# Side-chain swaps in a minibinder against an archaeal FprA flavoprotein

The starting design was a 66-residue minibinder with three helices, which sat with its second and third helices against an FprA family A-type flavoprotein from an Archaeoglobi archaeon. Every structure and binding outcome here was computed, and none was measured.

Target sequence, possibly one domain of the protein: MRVLIAYDSVSGNTEKIAEILQESLRNLGMEVILRRAKEVTAEEIEESDALLIGTPTHNRSPTLQIRGLLKRMEGLKLSGKPGASFGSFGWSGEAPWLVRNAMKALKMNVMEESLRIKREPSEEDIEECRKFAEKFVEFVKN

Starting binder: HLTPEDQKAVEEQLAIMRAEAEKRGFSEEQYQQLVFTFREAVADQLRAGGEIDDEFLKHFLEDYFS

Folding the sequences together gives this model.
């Protein structure tokens, strides 16, 4: 099974989460492709078995790059594709929930839980990322 | 619809953000995205009846650079 992780990151914190998720999913037997949102192709999205989208929260919203990715996804055949969202935040942290809702609107099969980490991931946050990866693998295999 | 005080606060914040962007090595594209996001946040704040005060400005930076 191939998981595509598409993310944007400004300070590097969402990137750190994405890298922890990549390692955790690989340890659970998944093939993982890690891409910045501006670099991911429609072919990579459609060919993946599951999609994780990561974004920090800027002005209670996903970044411009993630908003653009979601717009480009509107033209793709994603019905039933497993997905989930994640991201870092400083204050409010709503963006992963908005991404989750956008993926649902695209008819994807979206895990309800989003992973939200305040600022730089602590050691406890790393364990939360691992647990999230385990839940996501179970969700995808269901 | 900015008052003179709001215009001054916005300009001072833009200077702070320029300095922080330079410190972090932002490309021009990255800086333009920061400015666009900030102006969008100011517009949203004013539309909601809020003020461009120190708390609003602090929370914006905390989010953007977290």
């Amino acid at each position: 099974m191939r998981v595509l992780i598409a993310y944007d990151s400004v300070s590097g914190n969402t990137e750190k989460i994405a890298e922890i998720l990549q390692e955790s999913l690989r340890n659970l037997g998944m093939e993982v492709i890690l891409r910045r949102a501006k670099e991911v192709t429609a072919e990579e999205i459609e060919e993946s078995d599951a999609l994780l989208i990561g974004t920090p929260t800027h002005n209670r919203s996903p970044t411009l790059q993630i908003r653009g990715l979601l717009k480009r996804m509107e033209g793709l055949k994603l019905s039933g594709k497993p997905g989930a969202s994640f991201g870092s935040f400083g204050w409010s942290g709503e963006a992963p929930w908005l991404v989750r809702n956008a993926m649902k609107a695209l008819k994807m099969n979206v895990m309800e839980e989003s992973l939200r980490i305040k600022r730089e991931p602590s050691e406890e946050d790393i364990e939360e990322c691992r647990k999230f990866a385990e839940k996501f693998v179970e969700f995808v295999k269901n | 619809h900015l008052t003179p005080e709001d215009q001054k606060a916005v300009e001072e914040q833009l200077a702070i953000m320029r300095a922080e962007a330079e410190k972090r090595g932002f490309s021009e594209e990255q800086y333009q995205q920061l400015v666009f996001t900030f102006r969008e946040a100011v517009a949203d704040q004013l539309r909601a009846g809020g003020e461009i005060d120190d708390e609003f400005l602090k929370h914006f930076l905390e989010d953007y650079f977290s």

On binder helix 2, Gln33 and Phe36 rested against target Leu64, while Ala41 touched target Asn59 and Asp44 hydrogen-bonded to it. Glu29 and Glu40 formed salt bridges with target Lys38 and Arg67, respectively. Phe26, in the preceding loop, lay against target Val10.

On helix 3, His59 and Asp63 leaned on target Trp91, and Asp63 hydrogen-bonded to the target backbone at Gly90 and Trp91. Tyr64 met target Val10 and His58, and the terminal Ser66 hydrogen-bonded to target Ser11 and Gly90.

Each candidate carried swaps in the binder and was compared with the template, the best design up to that point.

## Candidate 1: Phe26Glu/Glu40Asn

Phe26Glu/Glu40Asn was predicted to weaken binding. The first swap put a charge where an aromatic ring had covered target Val10, and the second removed the charge that paired with target Arg67. Either loss could have mattered, but the candidate could not be placed reliably, so its contacts were unknown.

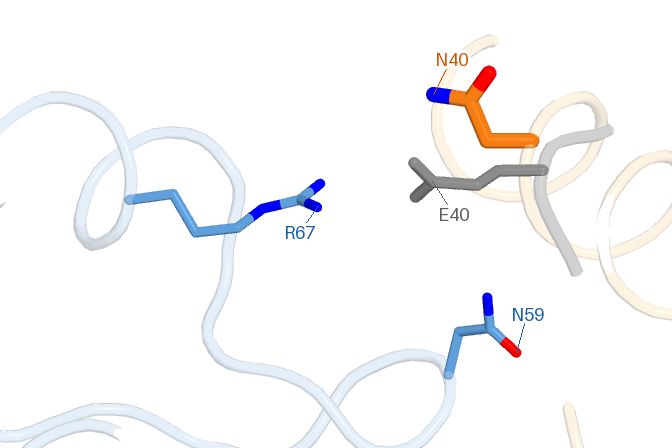
Glu40Asn is shown near target Asn59 and Arg67, with the old side chain gray, the new one orange and target residues blue. Throughout, dashed lines are the polar contacts of just the one model drawn; a bond that most other predictions lack is treated as absent in the text.

## Candidate 2: Asp6Asn/Glu51Lys/Ser66Asn

With Asp6Asn/Glu51Lys/Ser66Asn, the design was more likely to bind, by the model. Ser66's hydrogen bonds to target Ser11 and Gly90 gave way to bonds from the Asn66 backbone to target Asn13 and Ser88, and the new residue nestled against target Gly90 and Arg119. Positions 6 and 51 had no lasting target contact before or after, making Asn66 the likeliest contributor, though it was not tested alone. This candidate became the template.

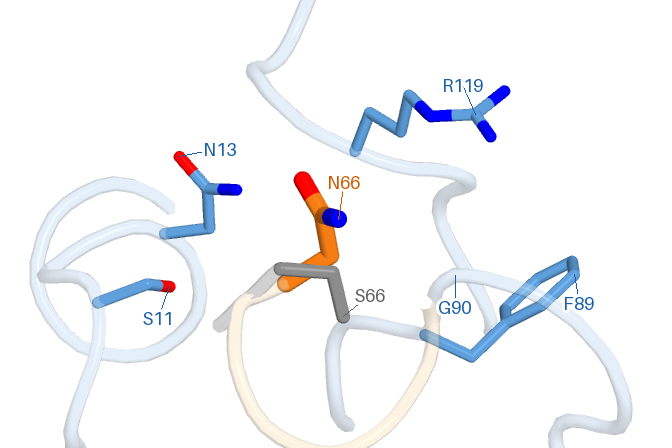
Ser66Asn is shown among target Ser11, Asn13, Gly90 and Arg119.

## Candidate 3: His59Tyr/Asn66Gly

His59Tyr/Asn66Gly was predicted to weaken binding greatly. In the template, His59 both touched and hydrogen-bonded to target Trp91, a fit that the larger tyrosine might not reproduce. Glycine removed the side chain beside target Gly90 and Arg119 and probably loosened the binder's end. No dependable complex emerged to separate these possibilities.

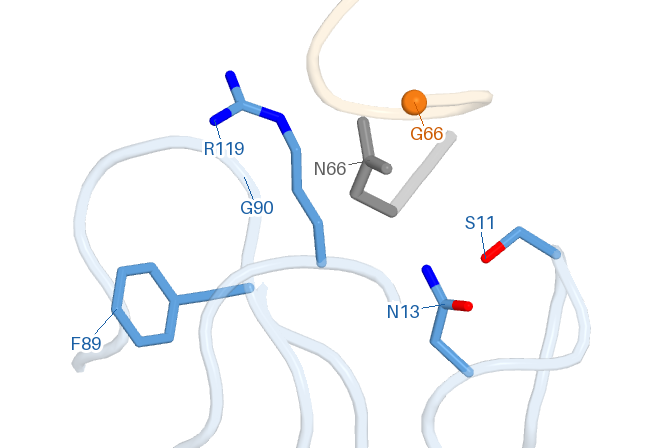
Asn66Gly is shown beside target Asn13, Gly90 and Arg119.

## Candidate 4: Asp44Asn/Asn66Ser

Asp44Asn/Asn66Ser left the design less likely to bind, by the model. Asp44 had hydrogen-bonded to target Asn59, and a neutral amide is generally a weaker acceptor than a carboxylate. Serine also offered less surface to target Gly90 and Arg119. Both explanations remained inferences, since the binder's position was uncertain.

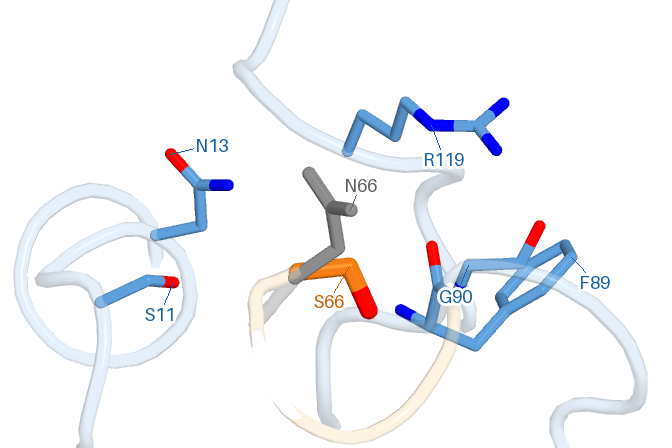
Asn66Ser is shown with target Ser11, Asn13, Gly90 and Arg119.

## Candidate 5: Ala41Asn/Tyr64Phe

For Ala41Asn/Tyr64Phe, the prediction was much weaker binding. Ala41 had fitted against target Asn59, where a larger side chain might be crowded. Tyr64 had lain against target Val10 and His58 and bonded to the latter through its backbone, all of which phenylalanine could in principle preserve. That cast suspicion on position 41, although there was no trustworthy structure to check.

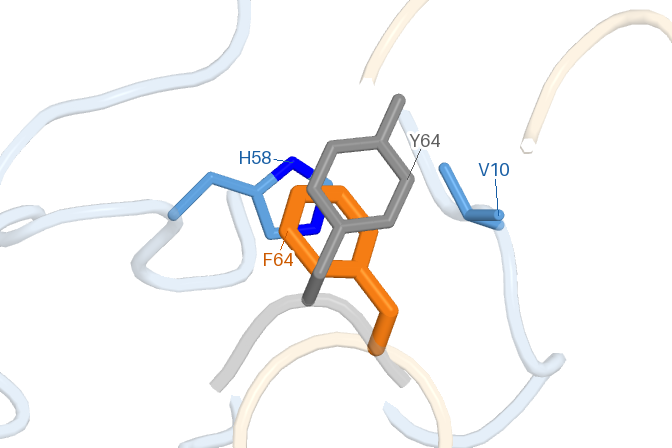
Tyr64Phe is shown next to target Val10 and His58.

## Candidate 6: Glu62Ile/Asp63Tyr

The Glu62Ile/Asp63Tyr candidate was far less likely to bind, by the model, and its placement was unresolved. Glu62 had only grazed the target, but Asp63 had hydrogen-bonded to the backbone of target Gly90, Trp91 and Ser92, and to the Ser92 side chain. A compact carboxylate can gather several backbone NH groups in a loop, which a bulky tyrosine probably could not do.

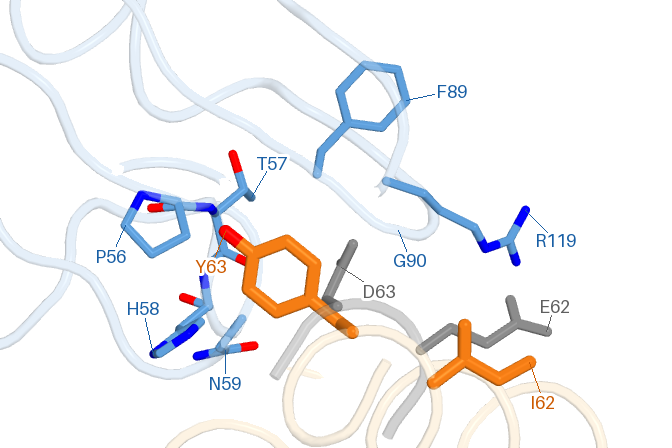
Glu62Ile/Asp63Tyr is laid onto the template's pose, near target Thr57, His58, Gly90 and Arg119.

## Candidate 7: Phe36Leu/Asp63Thr

Phe36Leu/Asp63Thr sharply weakened predicted binding. Leucine offered target Leu64 less hydrophobic surface than the Phe36 ring had. Threonine, though small and polar, had a single hydroxyl to replace the carboxylate that held the target's Gly90 to Ser92 loop. With no reliable arrangement of the chains, neither swap could be singled out.

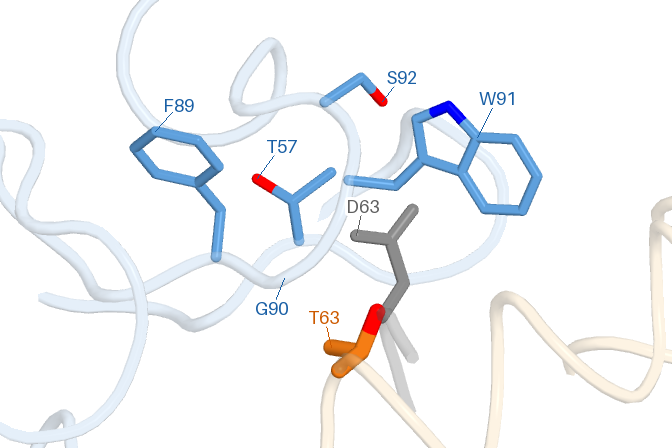
Asp63Thr is shown with target Thr57, Gly90, Trp91 and Ser92.

## Candidate 8: Glu11Asp/Asn66Ser

Glu11Asp/Asn66Ser made binding less likely, by the model. Binder position 11 had no persistent target contact with either side chain. Ser66 made a backbone hydrogen bond to target Ser11, but lost asparagine's bonds to target Asn13 and Ser88 and its contact with Gly90 and Arg119. A less well anchored terminus was the simplest reading.

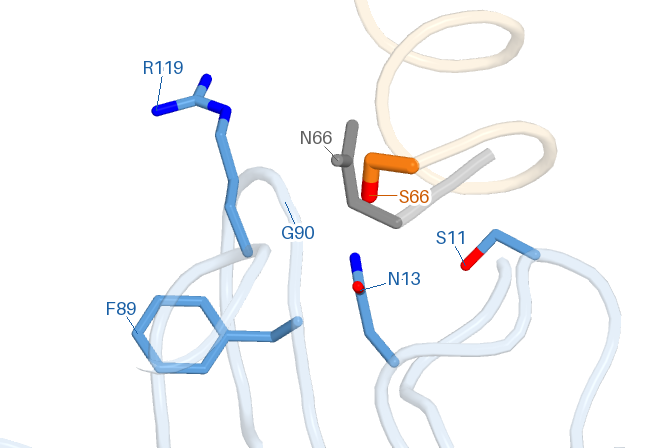
Asn66Ser is shown near target Ser11, Asn13, Gly90 and Arg119.

## Candidate 9: Ala41Met/Phe65Val

Ala41Met/Phe65Val was predicted to weaken binding severely, and the binder had no clear seat on the target. Methionine may have been too long for alanine's place against target Asn59, consistent with the earlier Ala41Asn result. Phe65 had only brushed target Ser11, but a β-branched valine could have disturbed helix 3 or the binder's own packing.

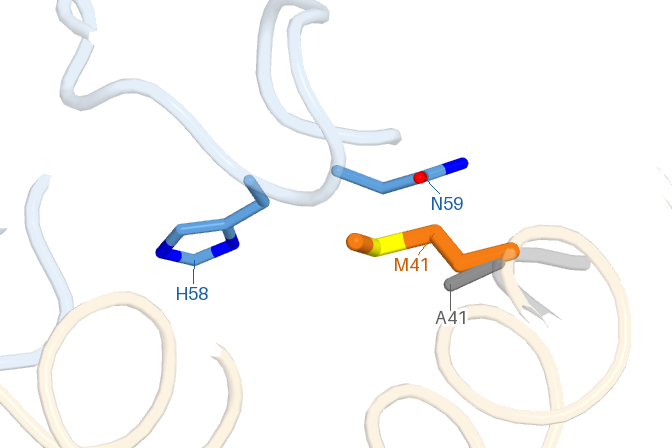
Ala41Met is overlaid on the template's pose, beside target His58 and Asn59.

## Candidate 10: Glu62Gln/Tyr64Arg

With Glu62Gln/Tyr64Arg, the model found binding much less likely. Glutamine removed a negative charge near target Arg119, while arginine replaced the ring against target Val10 and His58 with a flexible, positive side chain. That patch plausibly preferred an aromatic face, though the new contacts could not be established.

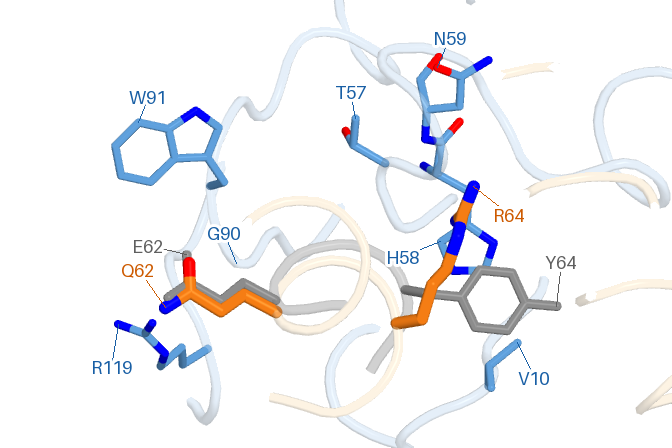
Glu62Gln/Tyr64Arg is laid onto the template's pose, with target Val10, His58, Trp91 and Arg119.

## Candidate 11: Thr37Ile/Lys58Glu

Thr37Ile/Lys58Glu was predicted to strengthen binding. Thr37 had merely skimmed target His58, Asn59 and Leu64, whereas the larger, nonpolar isoleucine settled against His58 and Leu64. Elsewhere, binder Glu40 gained a hydrogen bond to target Asn59, Glu62 a salt bridge to target Arg119, and Asn66 a side-chain hydrogen bond to target Asn13.

Filling the space at position 37 may have seated the whole binder better. Binder position 58 made no consistent target contact in either form, although its charge reversal could have helped indirectly. Both swaps passed into the new template.

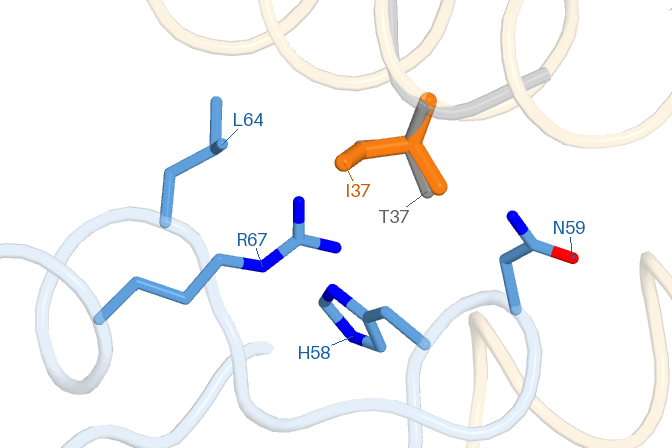
Thr37Ile is shown among target His58, Asn59, Leu64 and Arg67.

## Candidate 12: Phe36Trp/Glu40Trp/Asn66Tyr

Phe36Trp/Glu40Trp/Asn66Tyr made the design far less likely to bind, by the model. Tryptophan enlarged the ring facing target Leu64 and, at position 40, replaced the carboxylate that engaged target Asn59 and Arg67. Tyrosine replaced the amide bonded to target Asn13. Crowding and lost polar partners were both plausible causes, but the complex was too uncertain to inspect.

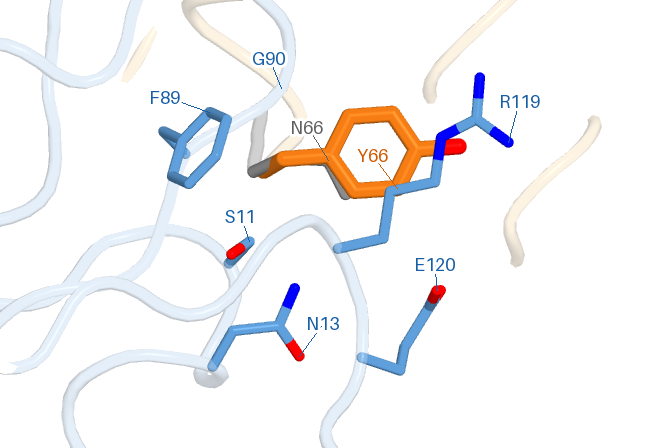
Asn66Tyr is shown near target Asn13, Gly90, Arg119 and Glu120.

## Candidate 13: Gln33Asp/Phe38His

The Gln33Asp/Phe38His candidate was more likely to bind, by the model. Asp33 lay against target Leu64 just as glutamine had, and neither residue at position 38 kept contact with the target. The one addition was a contact between binder Asp63 and target Thr57, so the contacts did little to explain the gain. The two swaps were carried forward as the template.

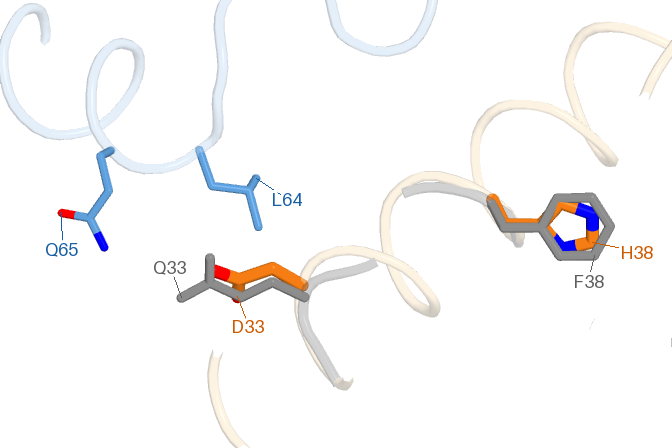
Gln33Asp/Phe38His is shown with target Leu64 and Gln65.

## Candidate 14: His59Gly/Glu62Ile

His59Gly/Glu62Ile was predicted to weaken binding substantially and gave no credible placement. Glycine removed the ring that lay against target Trp91, and it also tends to destabilize helices. Isoleucine could not keep the salt bridge that Glu62, resting on target Gly90, now made with target Arg119. Helix 3 probably suffered from one or both losses.

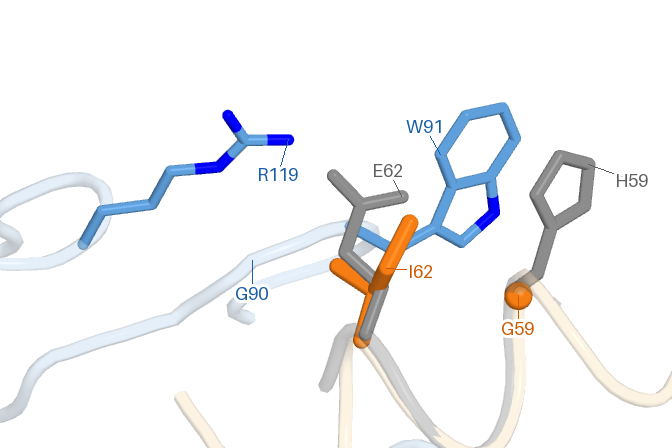
His59Gly/Glu62Ile is superimposed on the template's pose, by target Gly90, Trp91 and Arg119.

## Candidate 15: Asp63Lys/Phe65Met

After Asp63Lys/Phe65Met, binding was much less likely, by the model. Lysine is long and positive, and its side chain could not accept the hydrogen bonds that Asp63 took from the target's Gly90 to Ser92 loop. Phe65 had only glancing contact with target Val10 and Ser11. Position 63 was thus the stronger suspect, though the new geometry was undetermined.

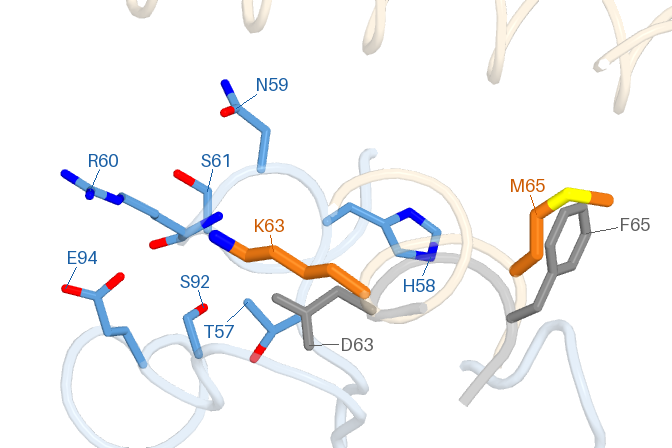
Asp63Lys/Phe65Met is laid onto the template's pose, near target Thr57, His58, Ser92 and Glu94.

## Candidate 16: Asp33Gln/Ile37Lys

Asp33Gln/Ile37Lys weakened predicted binding by a wide margin. Glutamine had already been accommodated beside target Leu64 in earlier templates. Lysine, however, brought a charge to the spot where isoleucine had fitted against target His58 and Leu64. The cost of burying that charge was a reasonable guess, with no firm structure to support it.

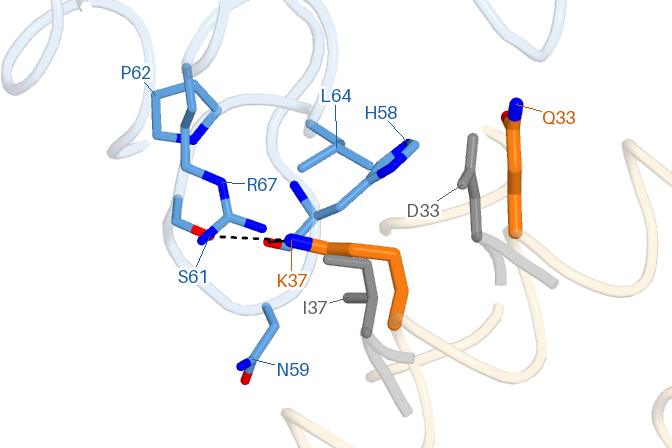
Asp33Gln/Ile37Lys is shown with target His58, Asn59, Leu64 and Arg67.

## Candidate 17: Asp63Asn/Tyr64Phe

Asp63Asn/Tyr64Phe was predicted to weaken binding. Asn63 nevertheless kept aspartate's contacts with target Thr57 and Trp91 and its hydrogen bonds to the Gly90 to Ser92 loop. Phe64 kept the contact and backbone bond with target His58 and also reached target Val10. No lost contact explained the decline, though a neutral amide may have formed the same bonds less favorably than a carboxylate.

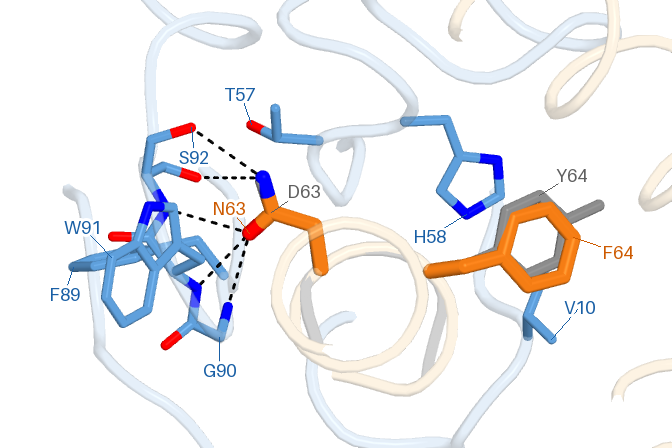
Asp63Asn/Tyr64Phe is shown among target Val10, His58, Gly90, Trp91 and Ser92.

## Candidate 18: Ala9Val/Asn66Ser

With Ala9Val/Asn66Ser, the design was less likely to bind, by the model. Position 9 formed no stable target contact either way. Ser66 kept the backbone bond to target Ser88, touched target Phe89 and bonded to the Gly90 backbone, but lost target Asn13 and Arg119.

Binder Arg24 and the Phe65 backbone gained hydrogen bonds to target Ser11, while Asp63 lost contact with target Thr57. The new bonds apparently did not compensate, and the template stayed as it was.

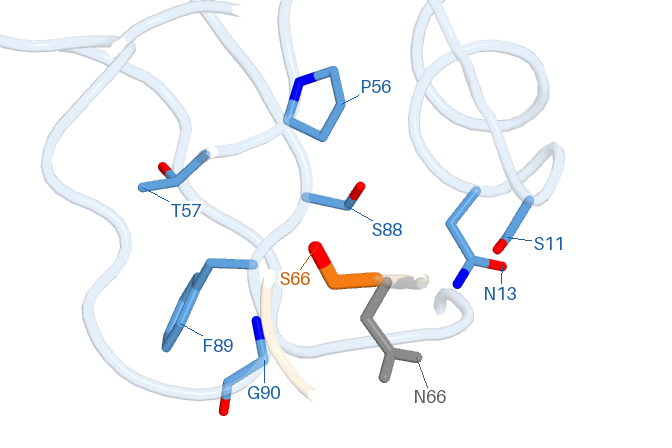
Asn66Ser is shown beside target Ser11, Asn13, Ser88, Phe89 and Gly90.

## The final design

Candidate 13 was the best overall. It carried Asp6Asn/Gln33Asp/Thr37Ile/Phe38His/Glu51Lys/Lys58Glu/Ser66Asn, had a confidently predicted interface, and was far more likely to bind than the starting design, by the model.

Final binder: HLTPENQKAVEEQLAIMRAEAEKRGFSEEQYQDLVFIHREAVADQLRAGGKIDDEFLEHFLEDYFN

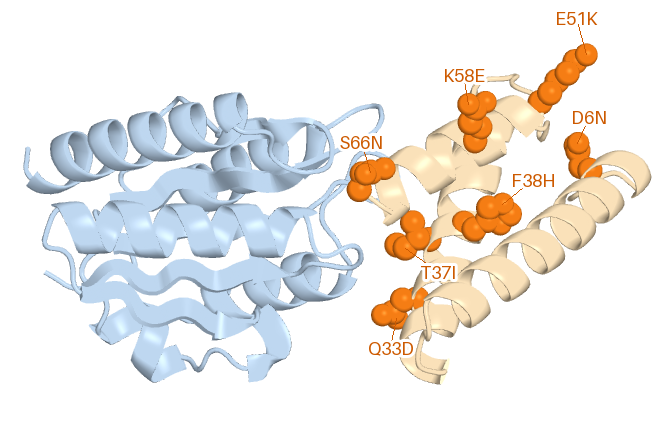
The final complex is shown with the target pale blue, the binder pale orange and side chains that differ from the start as orange spheres.

## What this target wanted from a binder

Because swaps always came in groups, preferences at single positions remained inferences. On helix 3, the predictions favored a short carboxylate, Asp63, against the target's Gly90 to Ser92 loop. Around it they favored His59 on target Trp91, an acidic Glu62 opposite target Arg119, and an aromatic ring at position 64 against target His58. At the terminus they preferred Asn66, whose amide reached target Asn13, over serine, glycine or tyrosine.

On helix 2, the favored design covered target Leu64 with hydrophobic Phe36 and Ile37, with Asp33 alongside. It kept a small Ala41 against target Asn59, flanked by acidic Glu40 and Asp44, with Glu40 also pairing with target Arg67. Loop residue Phe26 covered target Val10.

The predictions argued against enlarging position 41, putting charges at 26, 37 or 64, or removing the acids at 40, 44, 62 and 63. Even the close substitute Asn63, which preserved aspartate's contacts, belonged to a candidate with weaker predicted binding.